# Mutating a minibinder against an anaphase-promoting complex subunit 5 domain-containing protein

The target was an anaphase-promoting complex subunit 5 domain-containing protein from unclassified Cyanobacteriota.

Target sequence: MGKFQTANDCLQQSLSTARRIGYRKTEATALSYAALTHQFIGNQQIAIENLRECLVIATEIQDYNIEYLALDCLGCIYTSQGNYHLAIECIRQSLEVTRQNNLLQKEFYILGNLGATYVRIKDYDSATNTLKQML

Starting minibinder: MDKKLKVLADILDVVRAAYNEFEKSGLADSDDGLEVIKEEIKKYIKKIIKELEEKDEDDDDLIELLRDILN

Predicted structure:
């Protein structure tokens, strides 16, 4: 009797956790779409705020696809603002997420963004090293 | 205008465009297709090096950077 009640309680807790994670993923996904919309219409600060919240959720639930996308989008916005230090930091973190989680088809896209940012700040050695990694 | 900036930016645009087209084509699973694209990009960079050497405009540092990419 007690074993069956305890097992049922564990199952209900596991179901509650899975539903919470599913809700959080839906929330992060919605934030990413809202950020893209705001970026498109020029509301960069709102896009950054949405992406930062998206990134917090993606890290919490360990959704690496959302995580690298949010970091790359933040990097792109920071690059457009001339905030190159912040941009490089975000893009390098995105690259690390893609490499650690076998998202290798996305790696070349992230490397391209990183290389372009290195060229903008005239870090030509880092830019050429990035190009070597792409070839 | 910074020549290194322009040349490296142009190369990055070409490389990014080539990989983007490769991904869209669905040839990503073709090892031979990827190597052909990489060799075409290397030929493009070699052509830039040759043009820079022919102009003889004191581009030794830029040529060294481009050769490092190919190495």
């Amino acid at each position: 009797m007690g074993k069956f009640q305890t097992a049922n309680d564990c199952l209900q807790q596991s179901l509650s956790t899975a539903r919470r994670i599913g809700y959080r993923k839906t929330e992060a996904t919605a934030l990413s779409y809202a950020a893209l919309t705001h970026q498109f219409i020029g509301n960069q600060q709102i896009a950054i705020e949405n992406l930062r919240e998206c990134l917090v959720i993606a890290t919490e639930i360990q959704d690496y696809n959302i995580e690298y996308l949010a970091l790359d989008c933040l990097g792109c916005i920071y690059t457009s603002q001339g905030n190159y230090h912040l941009a490089i930091e975000c893009i390098r973190q995105s690259l690390e997420v893609t490499r650690q989680n076998n998202l290798l088809q996305k790696e070349f896209y992230i490397l391209g963004n990183l290389g372009a940012t290195y060229v903008r700040i005239k870090d030509y050695d880092s830019a050429t090293n990035t190009l070597k990694q792409m070839l | 205008m910074d020549k290194k900036l322009k040349v490296l930016a142009d190369i990055l645009d070409v490389v990014r465009a080539a990989y983007n087209e490769f991904e869209k084509s669905g040839l990503a699973d073709s090892d031979d297709g990827l190597e052909v694209i990489k060799e075409e990009i290397k030929k493009y960079i070699k052509k830039i090096i040759k043009e820079l050497e022919e102009k003889d405009e004191d581009d030794d540092d830029l040529i060294e950077l481009l050769r490092d990419i190919l190495n």

All structures and binding effects below were computed, and however believable, they are not measurements.

## Leu8→Val and Ile11→Tyr

The starting design served as the template. On the binder's first helix, Leu8 lay against target Tyr124 and Thr128, and Ile11 against target Leu131. Mutating them to Val and Tyr sharply reduced predicted binding, leaving no reliable pose. Shortening one hydrophobic side chain while enlarging its neighbor may have spoiled the fit, though either alone could have been responsible.

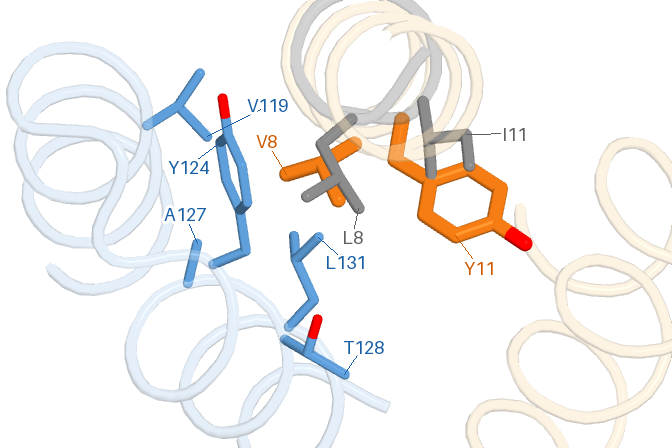
Leu8→Val and Ile11→Tyr near target Tyr124, Thr128 and Leu131, with old side chains gray, new ones orange and target residues blue. In every panel, a dashed line is a polar contact in that particular model; the text counts only contacts that most of the models share.

## Tyr19→Met and Ile69→His

Binder Tyr19, in helix 1, touched target Phe108 and Met134 and hydrogen-bonded to the latter's backbone. Ile69, in helix 3, met target Thr128 and Leu131. With Met and His in their places, predicted binding was greatly reduced, and the binder could not be placed with confidence. The lost aromatic ring and a polar histidine at a hydrophobic contact were both plausible causes.

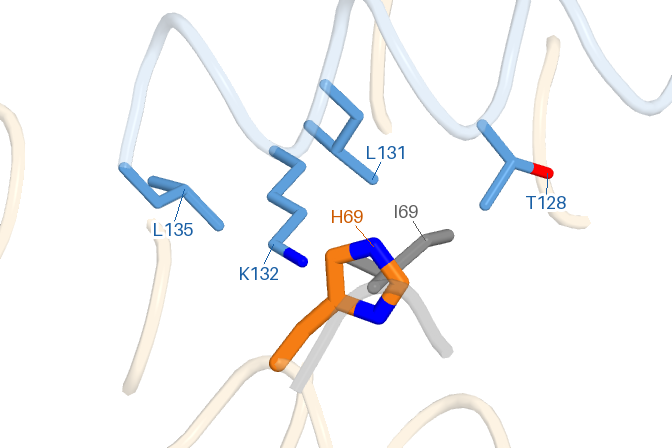
Ile69→His with target Thr128, Leu131, Lys132 and Leu135.

## Glu23→Lys

This variant reversed the charge of Glu23, a helix 1 residue with no stable target contact. Predicted binding was reduced. Lys23 found no partner either; binder Arg16 lost target Gly112 and Asn113, while binder Lys38 reached target Phe108. Repulsion from target Lys106 was possible, but no direct contact explained the result.

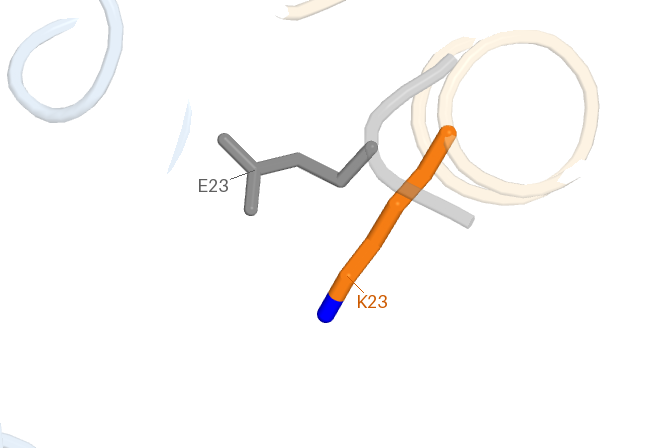
Glu23→Lys, with the old binder laid onto the new pose and no target residue near enough to draw.

## Asp2→Leu, Lys4→Asn and Lys38→Ser

Binder Asp2, in the opening loop, hydrogen-bonded to target Tyr124, and Lys4 in helix 1 leaned on the same residue. Lys38 in helix 2 touched target Leu135. Their replacement by Leu, Asn and Ser brought a large reduction in predicted binding. No trustworthy pose emerged, perhaps because two separate anchors were weakened at once.

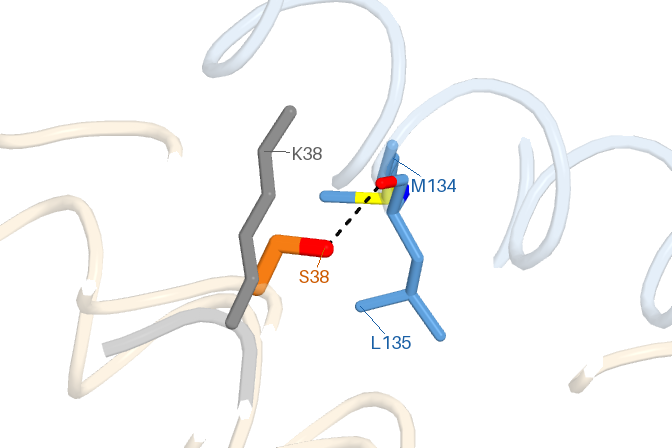
Lys38→Ser beside target Met134 and Leu135.

## Arg16→Lys and Ile41→Val

In helix 1, binder Arg16 lay over target Gly112 and hydrogen-bonded to Asn113; in helix 2, Ile41 touched target Leu135. Substituting Lys and Val left predicted binding essentially unchanged, and the template was retained. Lys16 kept the hydrogen bond without the Gly112 contact, Val41 still met Leu135, and binder Lys38 gained target Phe108. Both mutations apparently preserved enough of the original chemistry.

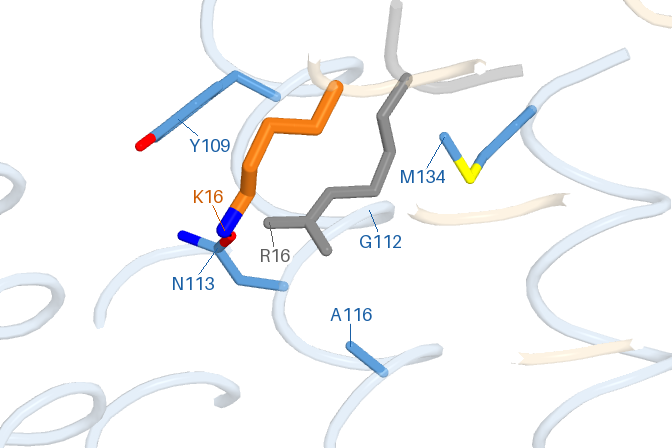
Arg16→Lys near target Tyr109, Gly112 and Asn113.

## Leu8→Pro and Ile41→Glu

Proline replaced binder Leu8, the partner of target Tyr124 and Thr128, and glutamate replaced Ile41, the partner of target Leu135. Predicted binding was severely reduced, with no dependable pose. Proline disrupts helices and a charge suits leucine poorly, so either could have contributed. Both Leu8 variants also removed leucine's reach, although neither isolated that effect.

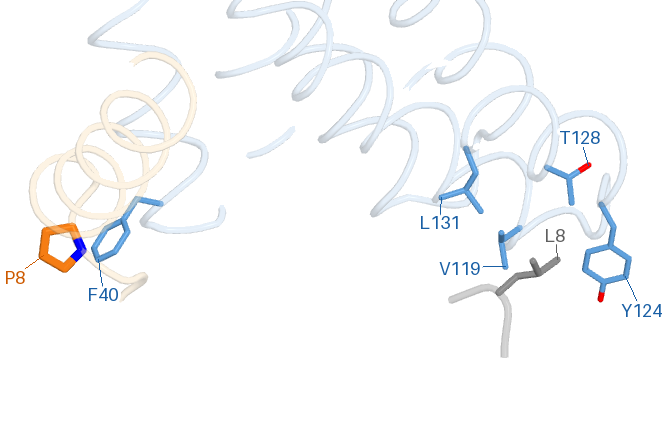
Leu8→Pro laid onto the earlier design's pose, with target Phe40, Tyr124, Thr128 and Leu131.

## Lys38→Arg

Binder Lys38, resting on target Leu135, became arginine. The mutation reduced predicted binding. Arg38 still touched Leu135, binder Glu23 gained a salt bridge to target Lys106, and binder Asp29 reached target Gln105. These contacts did not account for the decline, and showed that added interactions need not mean a better design.

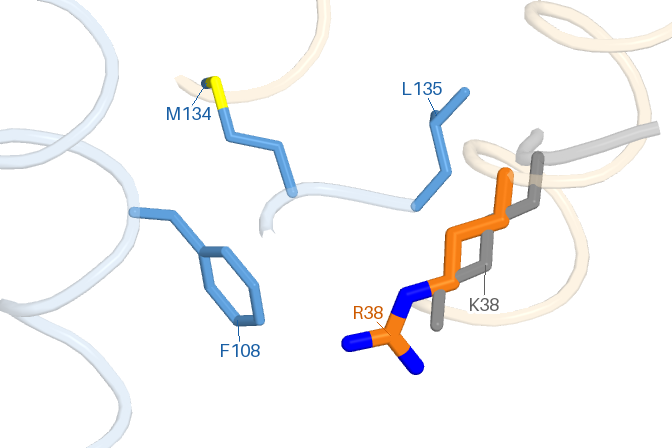
Lys38→Arg among target Phe108, Met134 and Leu135.

## Leu5→Trp

Near the start of helix 1, binder Leu5 contacted target Val119. Tryptophan here gave reduced predicted binding. It touched both Val119 and Tyr124, and binder Arg16 and Lys38 picked up target Ala116 and Phe108, respectively, but Arg16 lost its hydrogen bond to target Asn113. The bulky ring may have nudged the helix out of position.

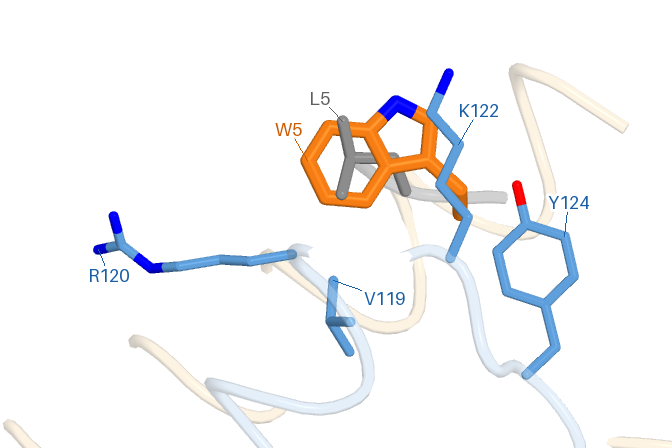
Leu5→Trp near target Val119, Lys122 and Tyr124.

## Tyr19→Trp

Tryptophan replaced binder Tyr19, which contacted target Phe108 and Met134. Predicted binding stayed about level, so the mutation was not carried forward. Trp19 lay against target Gln105, Phe108 and Tyr109, giving up Met134. Binder Ser30 gained a backbone hydrogen bond to Gln105 and Lys38 met Phe108, while Arg16 lost target Gly112 and Asn113. The gains and losses seemed to cancel.

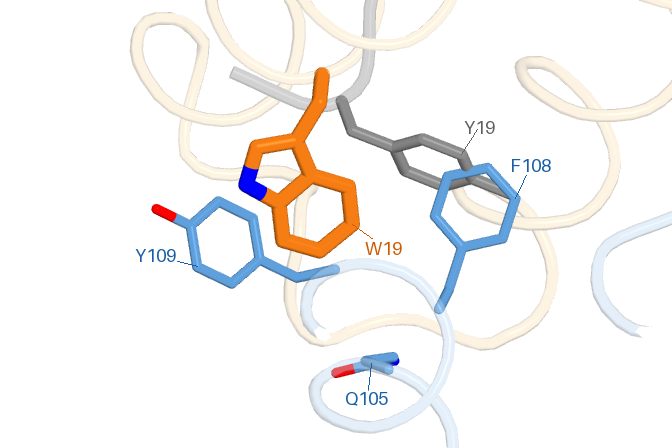
Tyr19→Trp with target Gln105, Phe108 and Tyr109, the old binder laid onto the new pose.

## Ile41→Thr

Binder Ile41, against target Leu135, was mutated to threonine. This improved predicted binding, and the variant became the template. Thr41 kept the contact, binder Lys38 reached target Phe108, and binder Lys42 hydrogen-bonded to the Leu135 backbone. Since the similarly sized valine had made no difference alongside Arg16→Lys, threonine's mild polarity may have helped helix 2 settle beside the end of the target chain.

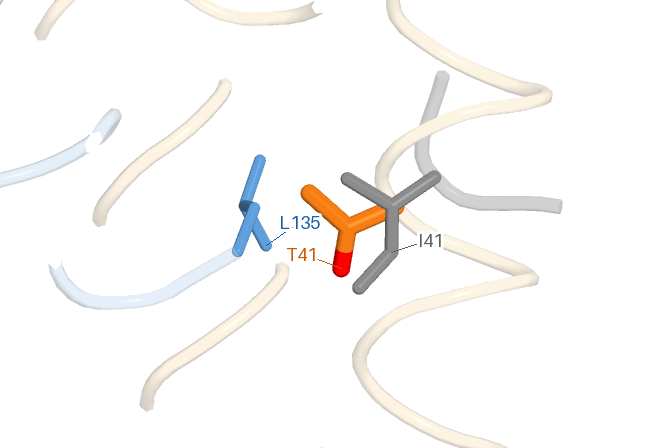
Ile41→Thr next to target Leu135.

## Arg16→Asp, Asp29→Lys and Asp68→Glu

In the new template, binder Arg16 touched target Gly112 and Ala116 and hydrogen-bonded to Asn113. Loop residue Asp29 grazed target Gln105, and Asp68 in helix 3 formed a salt bridge with target Lys132. Changing them to Asp, Lys and Glu reduced predicted binding. Glu68 kept the bridge and Lys29 made a backbone hydrogen bond to Gln105, but Asp16 had no lasting contact. Its short acidic side chain was the likeliest cause, since lysine had been tolerated there.

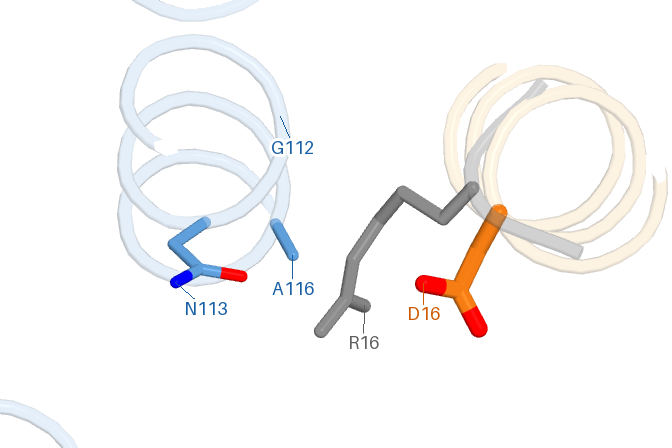
Arg16→Asp opposite target Gly112, Asn113 and Ala116.

## Leu34→Ala

Binder Leu34 in helix 2, which sat against target Phe108, was trimmed to alanine. A steep reduction in predicted binding followed. Ala34 no longer held the target, binder Leu8 lost target Thr128, and binder Tyr19 and Lys42 lost hydrogen bonds to the backbones of target Gln105 and Leu135, respectively. Leucine's hydrophobic contact with the ring probably steadied the whole pose.

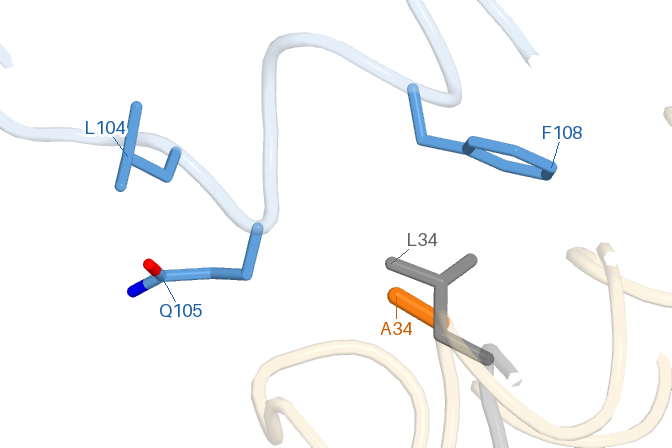
Leu34→Ala facing target Leu104, Gln105 and Phe108.

## Leu5→Glu and Val15→Ile

In helix 1, binder Leu5 now touched target Val119 and Tyr124, and Val15 touched target Phe108 and Met134. With Glu and Ile installed, predicted binding improved, and both passed into the template. Each kept its predecessor's partners; binder Leu34 gained target Gln105, while Lys42 lost its hydrogen bond to target Leu135. Isoleucine may have filled the hydrophobic site better, or flexible glutamate may have suited the edge near target Lys122; their effects were not separated.

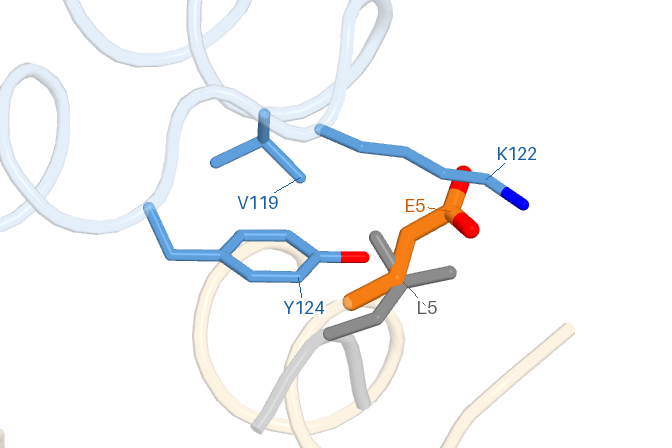
Leu5→Glu near target Val119, Lys122 and Tyr124.

## Ser30→Thr

Binder loop residue Ser30, in marginal contact with target Gln105, became threonine. There was no appreciable change in predicted binding, and serine stayed. Thr30 also only brushed Gln105, so its extra methyl group apparently had little to engage.

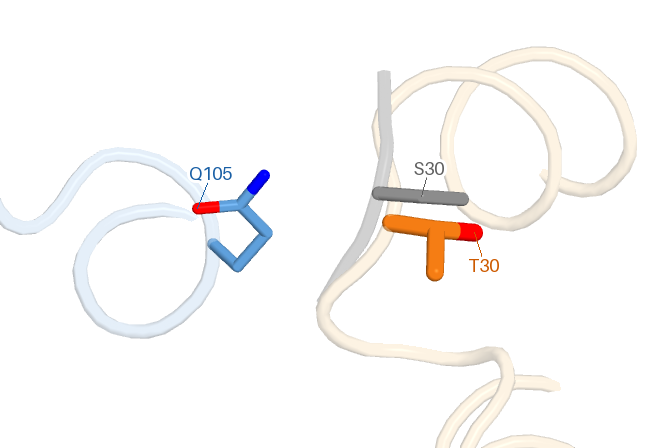
Ser30→Thr beside target Gln105.

## Lys4→Gly

Glycine replaced binder Lys4, whose side chain lay along target Tyr124. Predicted binding was reduced drastically. Gly4 scarcely reached the tyrosine and may also have loosened helix 1. Together with the earlier variant containing Asn4, this suggested that lysine's long hydrocarbon stem mattered.

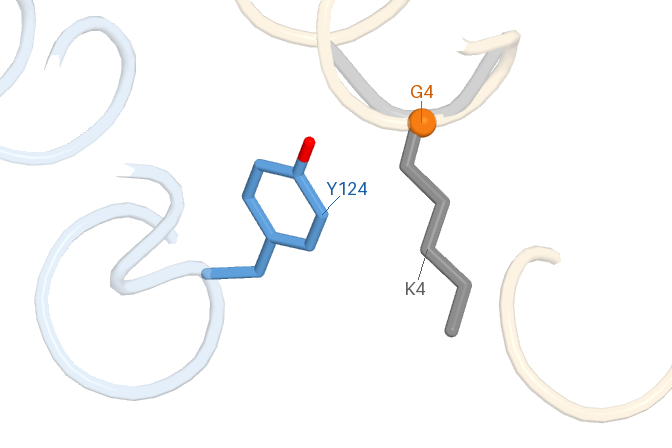
Lys4→Gly next to target Tyr124.

## Ala28→Leu, Ser30→Gln and Asp68→Ile

Binder loop residues Ala28 and Ser30 both skimmed target Gln105, while Asp68 paired with target Lys132. Mutating them to Leu, Gln and Ile improved predicted binding, and all were kept. Leu28 took over from Asp29 in making a backbone hydrogen bond to Gln105, Gln30 had no persistent contact, and Ile68 traded the salt bridge for packing on target Thr128. Binder Lys42 regained its hydrogen bond to target Leu135. A better-seated loop or added hydrophobic contact could explain the gain, but no mutation could be credited alone.

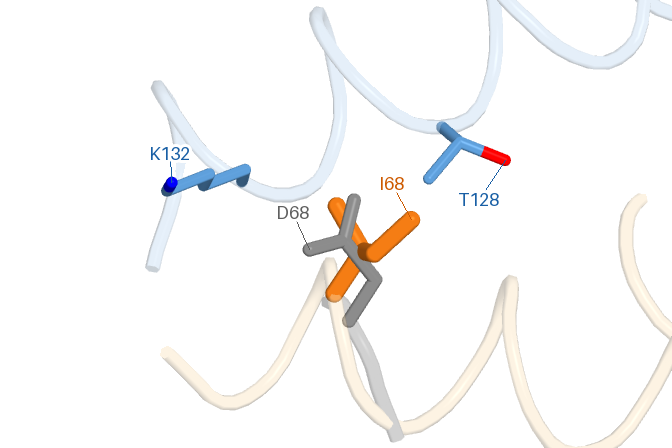
Asp68→Ile with target Thr128 and Lys132.

## The resulting design

The best design overall carried Leu5→Glu, Val15→Ile, Ala28→Leu, Ser30→Gln, Ile41→Thr and Asp68→Ile. Its predicted binding was greatly improved over the start, with a confidently modelled interface.

Final sequence: MDKKEKVLADILDVIRAAYNEFEKSGLLDQDDGLEVIKEETKKYIKKIIKELEEKDEDDDDLIELLRIILN

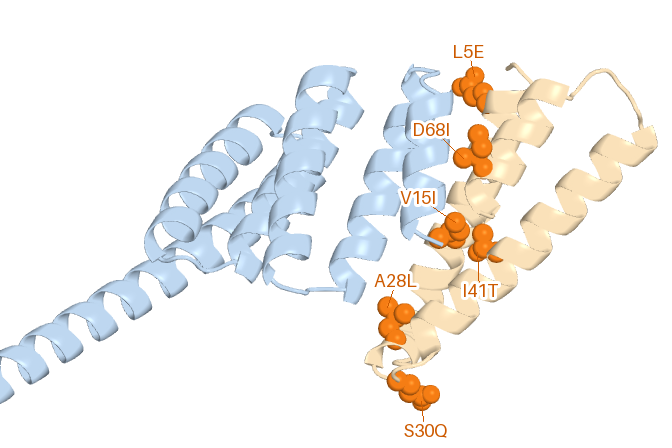
The final complex, target pale blue and binder pale orange, with side chains that differ from the start as orange spheres.

## What the predictions favor

The predictions favored hydrophobic cover across the target's helical face. Target Phe108 was surrounded by binder Ile15, Tyr19, Leu34, Ile37 and Lys38, with the clearest evidence for leucine at 34 and room for either Tyr or Trp at 19. Target Leu131 and Thr128 took aliphatic side chains from binder positions 11, 12, 65, 68 and 69. Target Tyr124 was held by binder Asp2, Lys4, Glu5 and Leu8, with a long side chain preferred at 4.

Polar groups suited the margins: a small, uncharged Thr41 and the hydrogen-bonding Lys42 at target Leu135, a long basic residue at binder position 16 near target Gly112, Glu23 opposite target Lys106, and hydrogen bonds from Tyr19 and Leu28 to target Gln105. The salt bridge to target Lys132 appeared dispensable.

The predictions argued against stripping the side chain at binder position 4 or 34, and against Trp5, Lys23 and Arg38. Val or Pro at 8, Tyr11, Asp16, Met19, Glu41, His69 and the Leu2, Asn4 and Ser38 combination were also disfavored, though only ever tested as parts of multiple mutations.